# Design review: a minibinder against a Pirellulaceae DinB family protein

The binder covers a surface formed by largely hydrophobic strands, neighbouring helices rich in histidine and aromatic residues, and a polar loop. The target is a DinB family protein from Pirellulaceae.

Target sequence: MSQFAAMILPEFDEEMANTRKVLERVPDEKFDWRCHPKSNTMGWNANHLAEIPGWVEGTLTQPFWDAEPENGPKYAMPQCQNTKEVLELFDKNVAEGHAAIAAVKDEDTEFVWSLKVKGTPIITMPRKQVIRAFILSHTIHHRAHLCVYLRLNDIPVPGMYGPSADE

Starting binder, 73 residues: SLLERIVNAANRFLRSIGADTEIIYDPDDPLSDEDQFLKIAQIMQENLGPEDIEGYNRLAWRLFWAFFFDEEL

Computed backbone of the complex, before any changes:
């Protein structure tokens, strides 16, 4: 197991387990709820949290990701319509992401990866930075929003880094 | 508009790194909104020093999600 995997897997597994606890609480009937017209819905956030771990394998194994390739479809967010579908997608993506992290070699984590649109690179950075910023930190950011949305709807918020007011 | 807000964010970033460049939002620009977004990203990238790359990448990620997928900016 690489040094990268030894450092990152405990955090990835813990953060994804915590994220799953929050996703499980989202009621199907609240998918279209939003706290403000300028904010995304609960369903949008649930779908986004489910897709993020799905980016891990491609990040670690491909030289780039083109969100709008010349000879293929534009990337589209998942359109899960209920929590069961969200959890199925999330679990699949987490399992794939865990396996990809466990298998990666340290030298491959230093590879300079790109996010592209129509062949134009708009972000270029080492793969390990993508995992840190766009997988782990990004998950925590949106999960925090979703926890607030649960509280605003009187839904129990799970404990994470310690107990919550509900657990 | 979203594109105007993106130009404003890009200019705040450019000023924060001491760049001389200012991006001008032109609502009559013949480029599509998407091609304008890509040009804004290119301009920011052209002004980076080594110490600015991480900050740019975090901003560029947020702008990408806002522009293409309606993530709140």
């Amino acid at each position: 197991m690489s040094q990268f995997a030894a450092m990152i897997l405990p955090e990835f597994d813990e953060e994804m387990a915590n994220t799953r606890k929050v996703l499980e609480r989202v009621p199907d009937e609240k998918f279209d709820w939003r706290c403000h017209p300028k904010s995304n819905t609960m369903g949008w956030n649930a779908n986004h949290l489910a897709e993020i771990p799905g980016w891990v394998e491609g990040t670690l194994t491909q030289p780039f990701w083109d969100a709008e390739p010349e000879n293929g479809p534009k990337y589209a967010m998942p359109q899960c319509q209920n929590t069961k579908e969200v959890l199925e997608l999330f679990d699949k993506n987490v399992a794939e992401g865990h396996a990809a992290i466990a298998a990666v070699k340290d030298e491959d984590t230093e590879f300079v990866w790109s996010l592209k649109v129509k062949g134009t690179p708009i972000i270029t950075m080492p793969r390990k930075q993508v995992i840190r910023a766009f997988i782990l930190s990004h998950t925590i950011h949106h999960r925090a929003h979703l926890c607030v949305y649960l509280r605003l709807n009187d839904i129990p918020v799970p404990g994470m880094y310690g107990p919550s007011a509900d657990e | 508009s979203l594109l105007e807000r993106i130009v404003n964010a890009a200019n705040r970033f450019l000023r924060s790194i001491g760049a001389d460049t200012e991006i001008i939002y032109d609502p009559d620009d013949p480029l599509s909104d998407e091609d304008q977004f890509l040009k804004i990203a290119q301009i920011m990238q052209e002004n980076l020093g080594p110490e600015d790359i991480e900050g740019y990448n975090r901003l560029a990620w947020r702008l990408f999600w806002a522009f293409f997928f309606d993530e709140e900016l």

The binder's second helix lies against the strands, its third spans strands and helices, and its tail reaches the polar loop. All structures and outcomes here are computed predictions, not laboratory measurements.

## Step 1. Glu34Tyr

Binder Glu34, in the second helix, forms a salt bridge with target Lys118 but sits near the like-charged target Glu68. Carrying Glu34Tyr, the binder is predicted to bind far more weakly than the starting baseline. Tyrosine packs against target Glu68 and Val117 and hydrogen-bonds to Lys74, but the salt bridge and some distant packing disappear. The bulky ring may unsettle the helices.

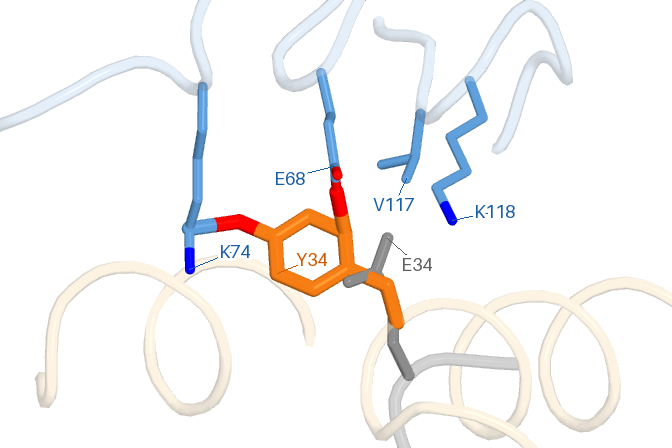
Glu34Tyr, with the old side chain gray, the new one orange, and target Glu68, Lys74, Val117 and Lys118 blue. These views use one predicted model apiece and draw its polar contacts as dashes; the discussion ignores those that don't recur across predictions.

## Step 2. Phe64Met, Trp65Phe and Glu71Asp

In the third helix, Phe64 fills a patch including target Trp65, Ala67 and Val117, while the binder's own Trp65 meets target His48, Trp55 and Met77. Tail residue Glu71 touches target Trp44 and His142. The variant's predicted affinity comes out far behind the baseline. Met64 leaves much of the patch, Phe65 exchanges target His48 and Met77 for His138, and Asp71 holds only His142. Reduced coverage is a plausible cause, though no mutation is isolated.

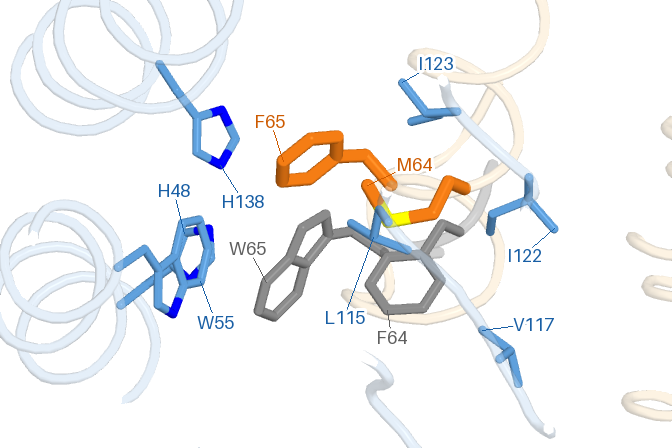
Phe64Met and Trp65Phe among target His48, Trp55, Leu115, Val117 and Ile122.

## Step 3. Asp70Gly

Asp70 begins the binder's tail and hydrogen-bonds through its backbone to target Asn40. Asp70Gly is modelled as affinity-enhancing and becomes the baseline. The backbone bond remains, binder Trp61 gains a hydrogen bond to target His138, and binder Trp65 reaches target Glu51. Glycine may ease the turn out of the helix, or remove an unhelpful charge.

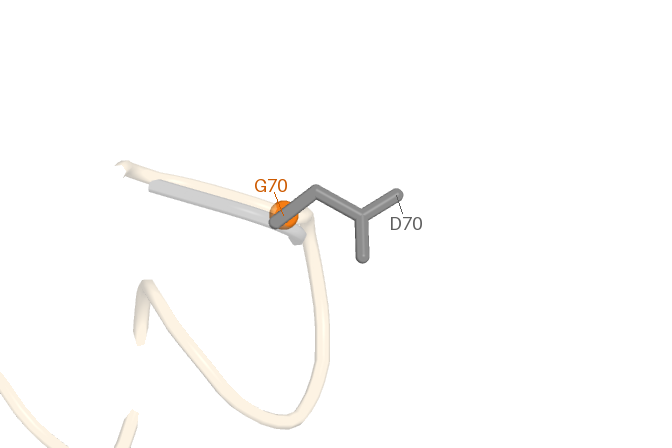
Asp70Gly, with no target residue near enough to draw.

## Step 4. Phe69Met

Binder Phe69 ends the third helix, resting on target Tyr75 and Met77 while its backbone bonds to Trp44. With Phe69Met, the complex is expected to form less readily, so the baseline stands. Methionine keeps the packing, but the backbone bond goes, as does one from binder Glu72 to target Asn40. In this setting, the ring may help position the tail.

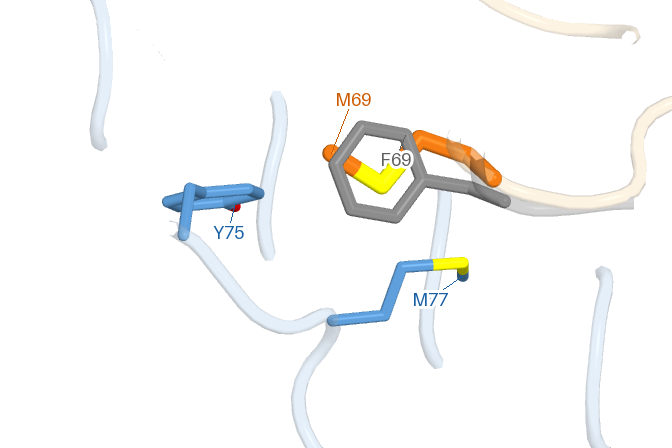
Phe69Met beside target Tyr75 and Met77.

## Step 5. Glu34Thr, Trp65Ala and Phe69Met

Binder Glu34 pairs with target Lys118, binder Trp65 covers target His48, Glu51, Trp55 and Met77, and Phe69 leans on target Tyr75 and Met77. Carrying all three mutations, the binder improves in predicted binding and becomes the baseline.

Thr34 hydrogen-bonds to target Glu68, ending the like-charge pairing. Ala65 makes no steady contact, while Met69 now reaches target His48 and Trp55 and keeps the backbone bond to Trp44. Since Phe69Met alone is unfavorable, removing the tryptophan may open room for methionine, although Thr34 could also explain the gain.

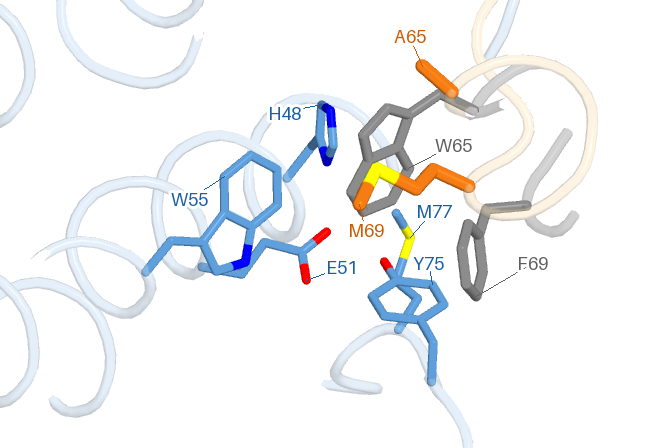
Phe69Met and Trp65Ala with target His48, Glu51, Trp55, Tyr75 and Met77.

## Step 6. Thr34Arg, Glu71Arg and Glu72Asp

Binder Thr34 bonds to target Glu68, Glu71 now bonds to target His48, His138 and His142, and Glu72 holds target Ser39 and Asn40. Set against the baseline, computed affinity falls far behind. Binder Arg34 forms a salt bridge with target Glu68 and Asp72 retains Asn40, but the pose shifts. Arg71 leaves the histidines and approaches the target's own Arg34, suggesting that a long cation suits the histidine cluster poorly.

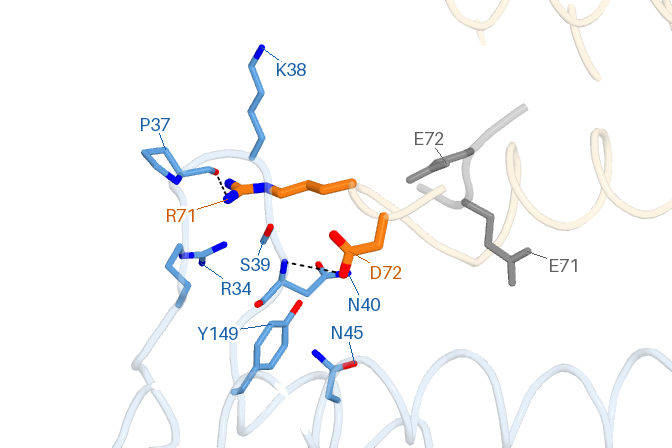
Glu71Arg and Glu72Asp near target Arg34, Pro37, Lys38 and Asn40, with the old binder laid onto the new pose.

## Step 7. Ala41Lys, Met69Gly and Glu72His

Ala41, in the second helix, touches target Ile122; Met69 covers target His48, Trp55 and Tyr75; and Glu72 holds target Ser39 and Asn40. The combination is predicted to be strongly affinity-reducing. Lys41 and His72 find backbone partners at target Pro121 and Lys38, respectively, but Gly69 only grazes the surface. Losing methionine's packing is a likely contributor.

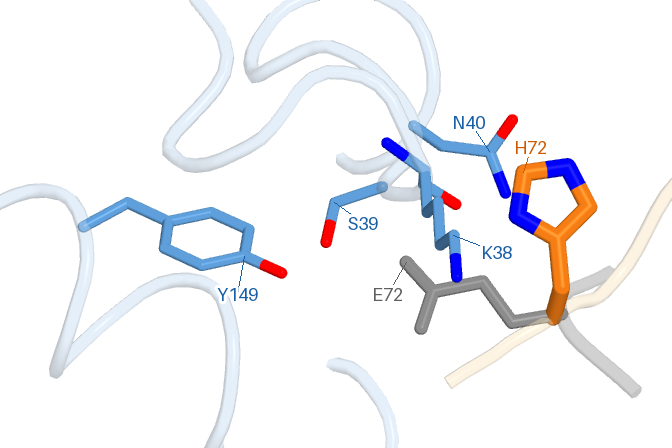
Glu72His beside target Lys38, Ser39, Asn40 and Tyr149.

## Step 8. Tyr56Trp

Tyr56, in the third helix, lies against target Ile122 and hydrogen-bonds to its backbone. If the binder takes Tyr56Trp, the complex is expected to form less readily than the baseline's. Tryptophan keeps the bond but loses the packing, and binder Ala41 also parts from Ile122. The larger ring probably fits this strand less closely.

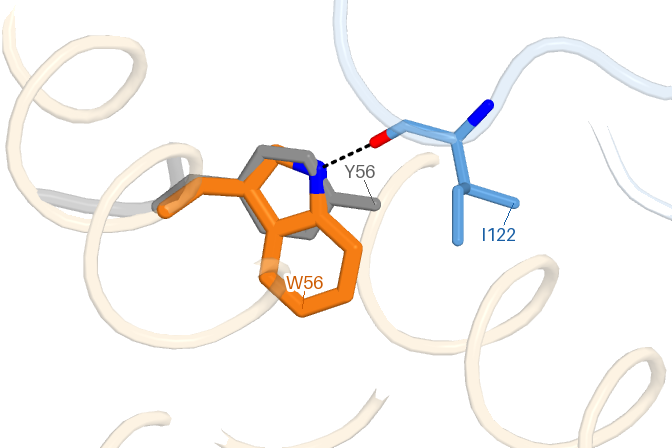
Tyr56Trp next to target Ile122.

## Step 9. Met69Trp

Binder Met69 nestles among target His48, Trp55 and Tyr75. Carrying Met69Trp, the binder is impaired in predicted binding relative to the baseline. Tryptophan keeps these partners and adds target His138, yet binder Asn57 loses its hold on target Ile123 and Thr124. Extra bulk at the helix end may lever the rest away from the strand.

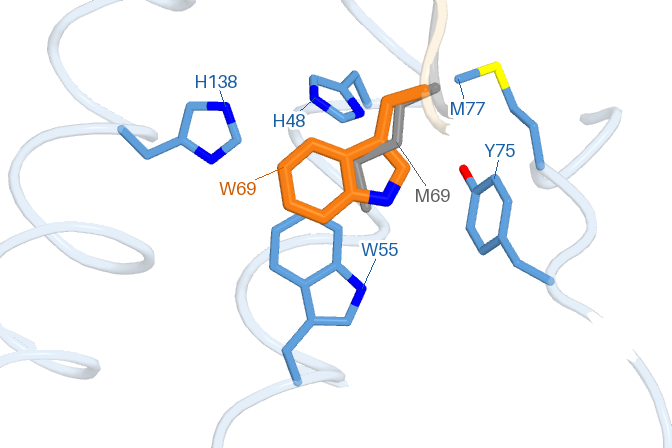
Met69Trp among target His48, Trp55, Tyr75, Met77 and His138.

## Step 10. Trp61Phe

Trp61, midway along the third helix, contacts target Trp55, Leu115, Phe134 and His138. The variant's modelled affinity comes out about even, and the baseline is kept. Phenylalanine retains target Phe134 and His138 and trades the others for Ile123, so either aromatic ring appears adequate.

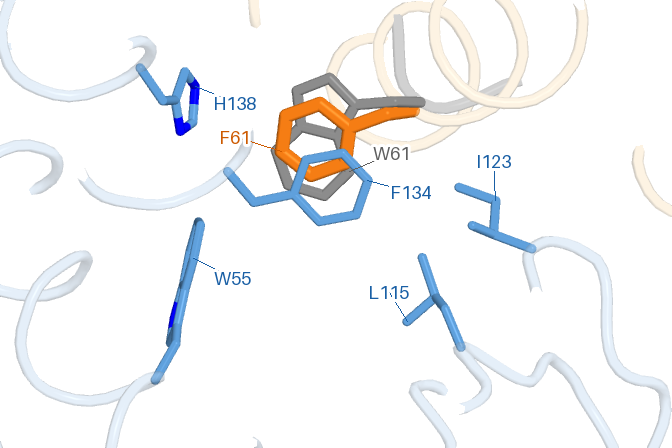
Trp61Phe with target Trp55, Leu115, Ile123, Phe134 and His138.

## Step 11. Arg5Glu, Trp61Phe and Glu72Asp

Arg5, in the first helix, has no steady target partner; Trp61 sits by target Phe134, and Glu72 by target Ser39 and Asn40. The set is predicted to be roughly affinity-neutral and is not carried forward. Glu5 stays out of contact, Phe61 packs as before, and Asp72 still reaches both loop residues. A shorter acid seems sufficient there.

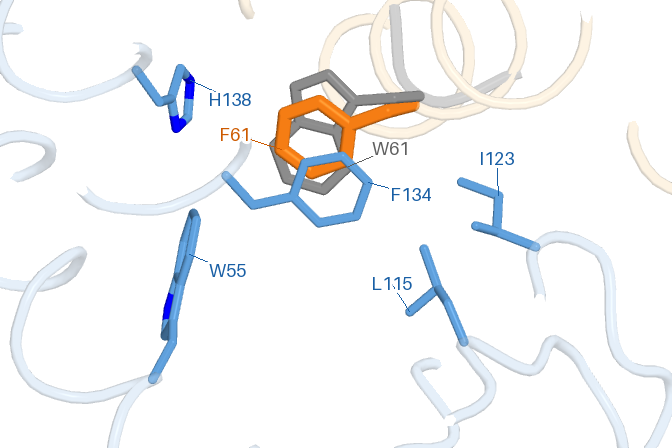
Trp61Phe in the combined variant, near target Trp55, Ile123, Phe134 and His138.

## Step 12. Asp35Lys, Glu71Asp and Glu72Tyr

Asp35, in the second helix, forms a salt bridge with target Lys118, while Glu71 engages the target's histidines and Glu72 its polar loop. With these mutations, the complex is expected to form far less readily than the baseline's. Lys35 loses the bridge and Tyr72 merely brushes the loop. Asp71 keeps the histidine bonds, so the lost acids may matter more, though the effects are not separated.

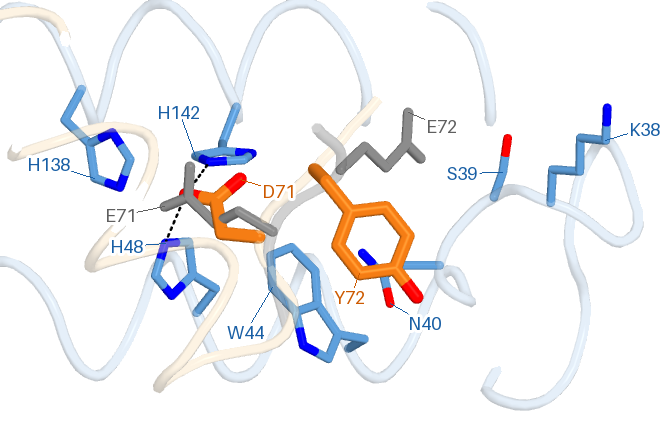
Glu71Asp and Glu72Tyr with target Asn40, Trp44, His48, His138 and His142.

## Step 13. Phe37Trp, Tyr56Ala and Phe64Asp

Binder Phe37, from the second helix, joins Tyr56 and Phe64 around target Ile122. Carrying these mutations, the binder is predicted to be severely impaired against the baseline. No reliable placement emerges, so new contacts cannot be described. Removing two rings and putting a charge on a hydrophobic patch plausibly dismantles the interface core.

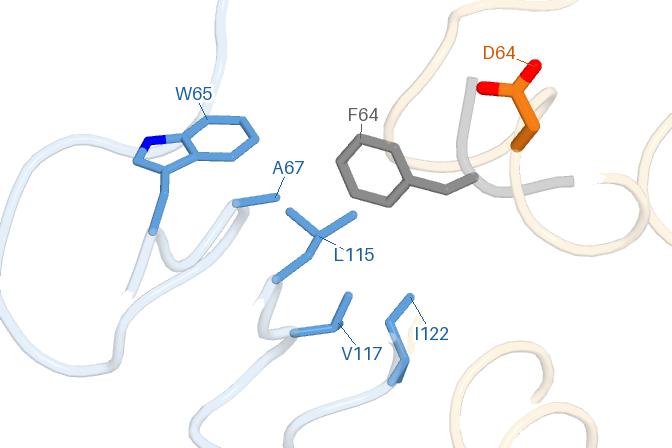
Phe64Asp laid onto the earlier pose, beside target Trp65, Ala67, Leu115, Val117 and Ile122.

## Step 14. Asn57Arg

Asn57, in the third helix, touches target Ile123 and Met125 and bonds to the backbone of Thr124. Predicted affinity comes out about level with the baseline, which stays. Arginine loses Ile123 but preserves the other contacts, suggesting that the backbone bond matters more than side-chain size.

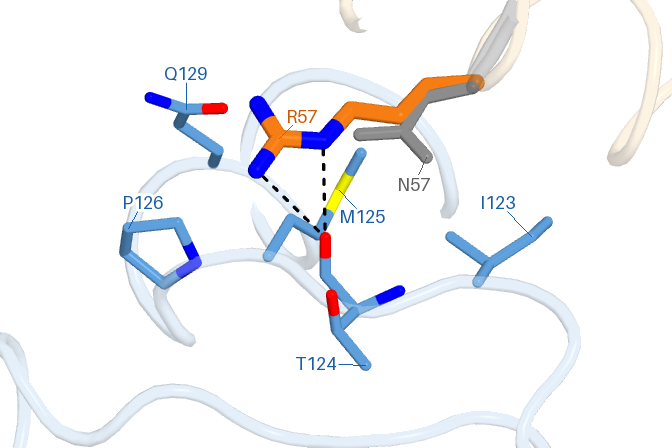
Asn57Arg along target Ile123, Thr124 and Met125.

## Step 15. Tyr56Asp

Binder Tyr56 supplies both packing and a hydrogen bond at target Ile122. Tyr56Asp is computed to be a strongly affinity-reducing change. Aspartate makes no lasting contact, and binder Ala41 and Gln42 lose target Ile122 and Thr120. It is probably too short and too polar for this strand.

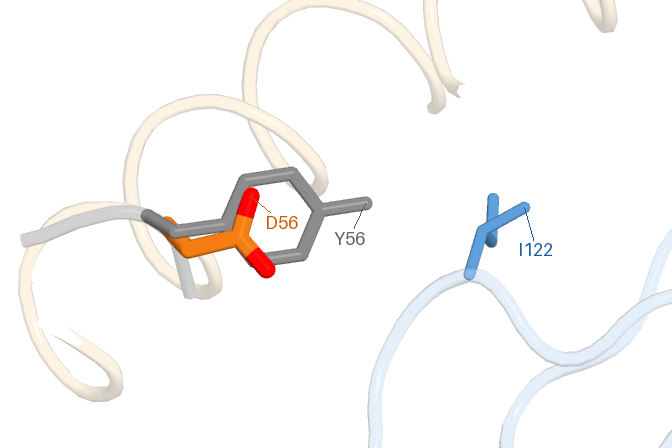
Tyr56Asp next to target Ile122.

## Step 16. Gln45Val, Asn57Arg and Trp61Thr

Gln45, in the second helix, bonds to the target backbone at Pro121, Asn57 does so at Thr124, and Trp61 covers the patch around target Phe134. With these mutations, the complex is expected to form less readily than the baseline's. Val45 loses contact, Arg57 keeps its bond, and Thr61 touches only Phe134. Because Asn57Arg alone is about neutral, one or both smaller residues probably account for the decline.

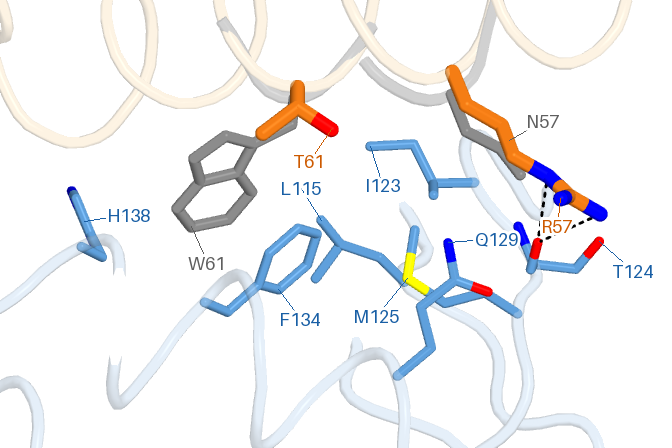
Asn57Arg and Trp61Thr with target Leu115, Thr124, Met125, Phe134 and His138.

## What this target wants from a binder

The best design comes from step 5 and carries Glu34Thr, Trp65Ala, Phe69Met and Asp70Gly. Its predicted binding is far better than the start's, with a confidently modelled interface.

Final sequence: SLLERIVNAANRFLRSIGADTEIIYDPDDPLSDTDQFLKIAQIMQENLGPEDIEGYNRLAWRLFAAFFMGEEL

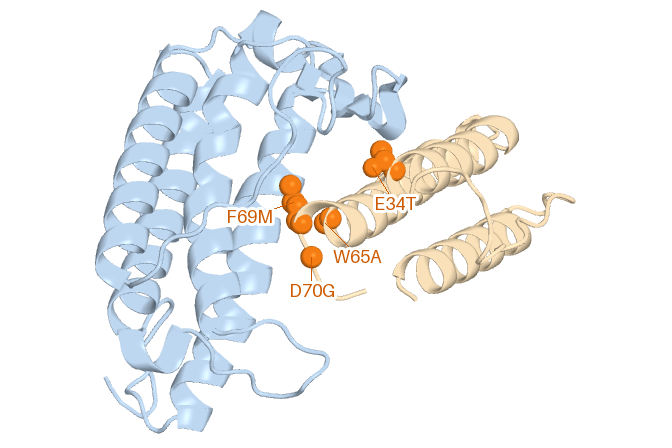
The final complex, target pale blue and binder pale orange, with side chains that differ from the start as orange spheres.

On the target's strands, the predictions favor hydrophobic cover around Ile122, edged by hydrogen bonds to the backbone. Binder Tyr56 has the clearest support, since both tryptophan and aspartate fare worse. Phe37, Phe64 and Gln45 look worth keeping, though they change only in combinations. Position 61 accepts tryptophan or phenylalanine, and position 57 asparagine or arginine.

Near target Glu68 and Lys118, the favored arrangement is a small polar residue at binder position 34 and an acid at 35. Against the target's helices and polar loop, it is methionine at 69 accompanied by alanine at 65, then glycine at 70, glutamate at 71 and either acid at 72.

The predictions argue against tyrosine at 34 and tryptophan at 69. With less certainty, because the mutations come in groups, they also disfavor positive charge at 35 or 71, an acid at 64, and very small side chains at 61 or 69.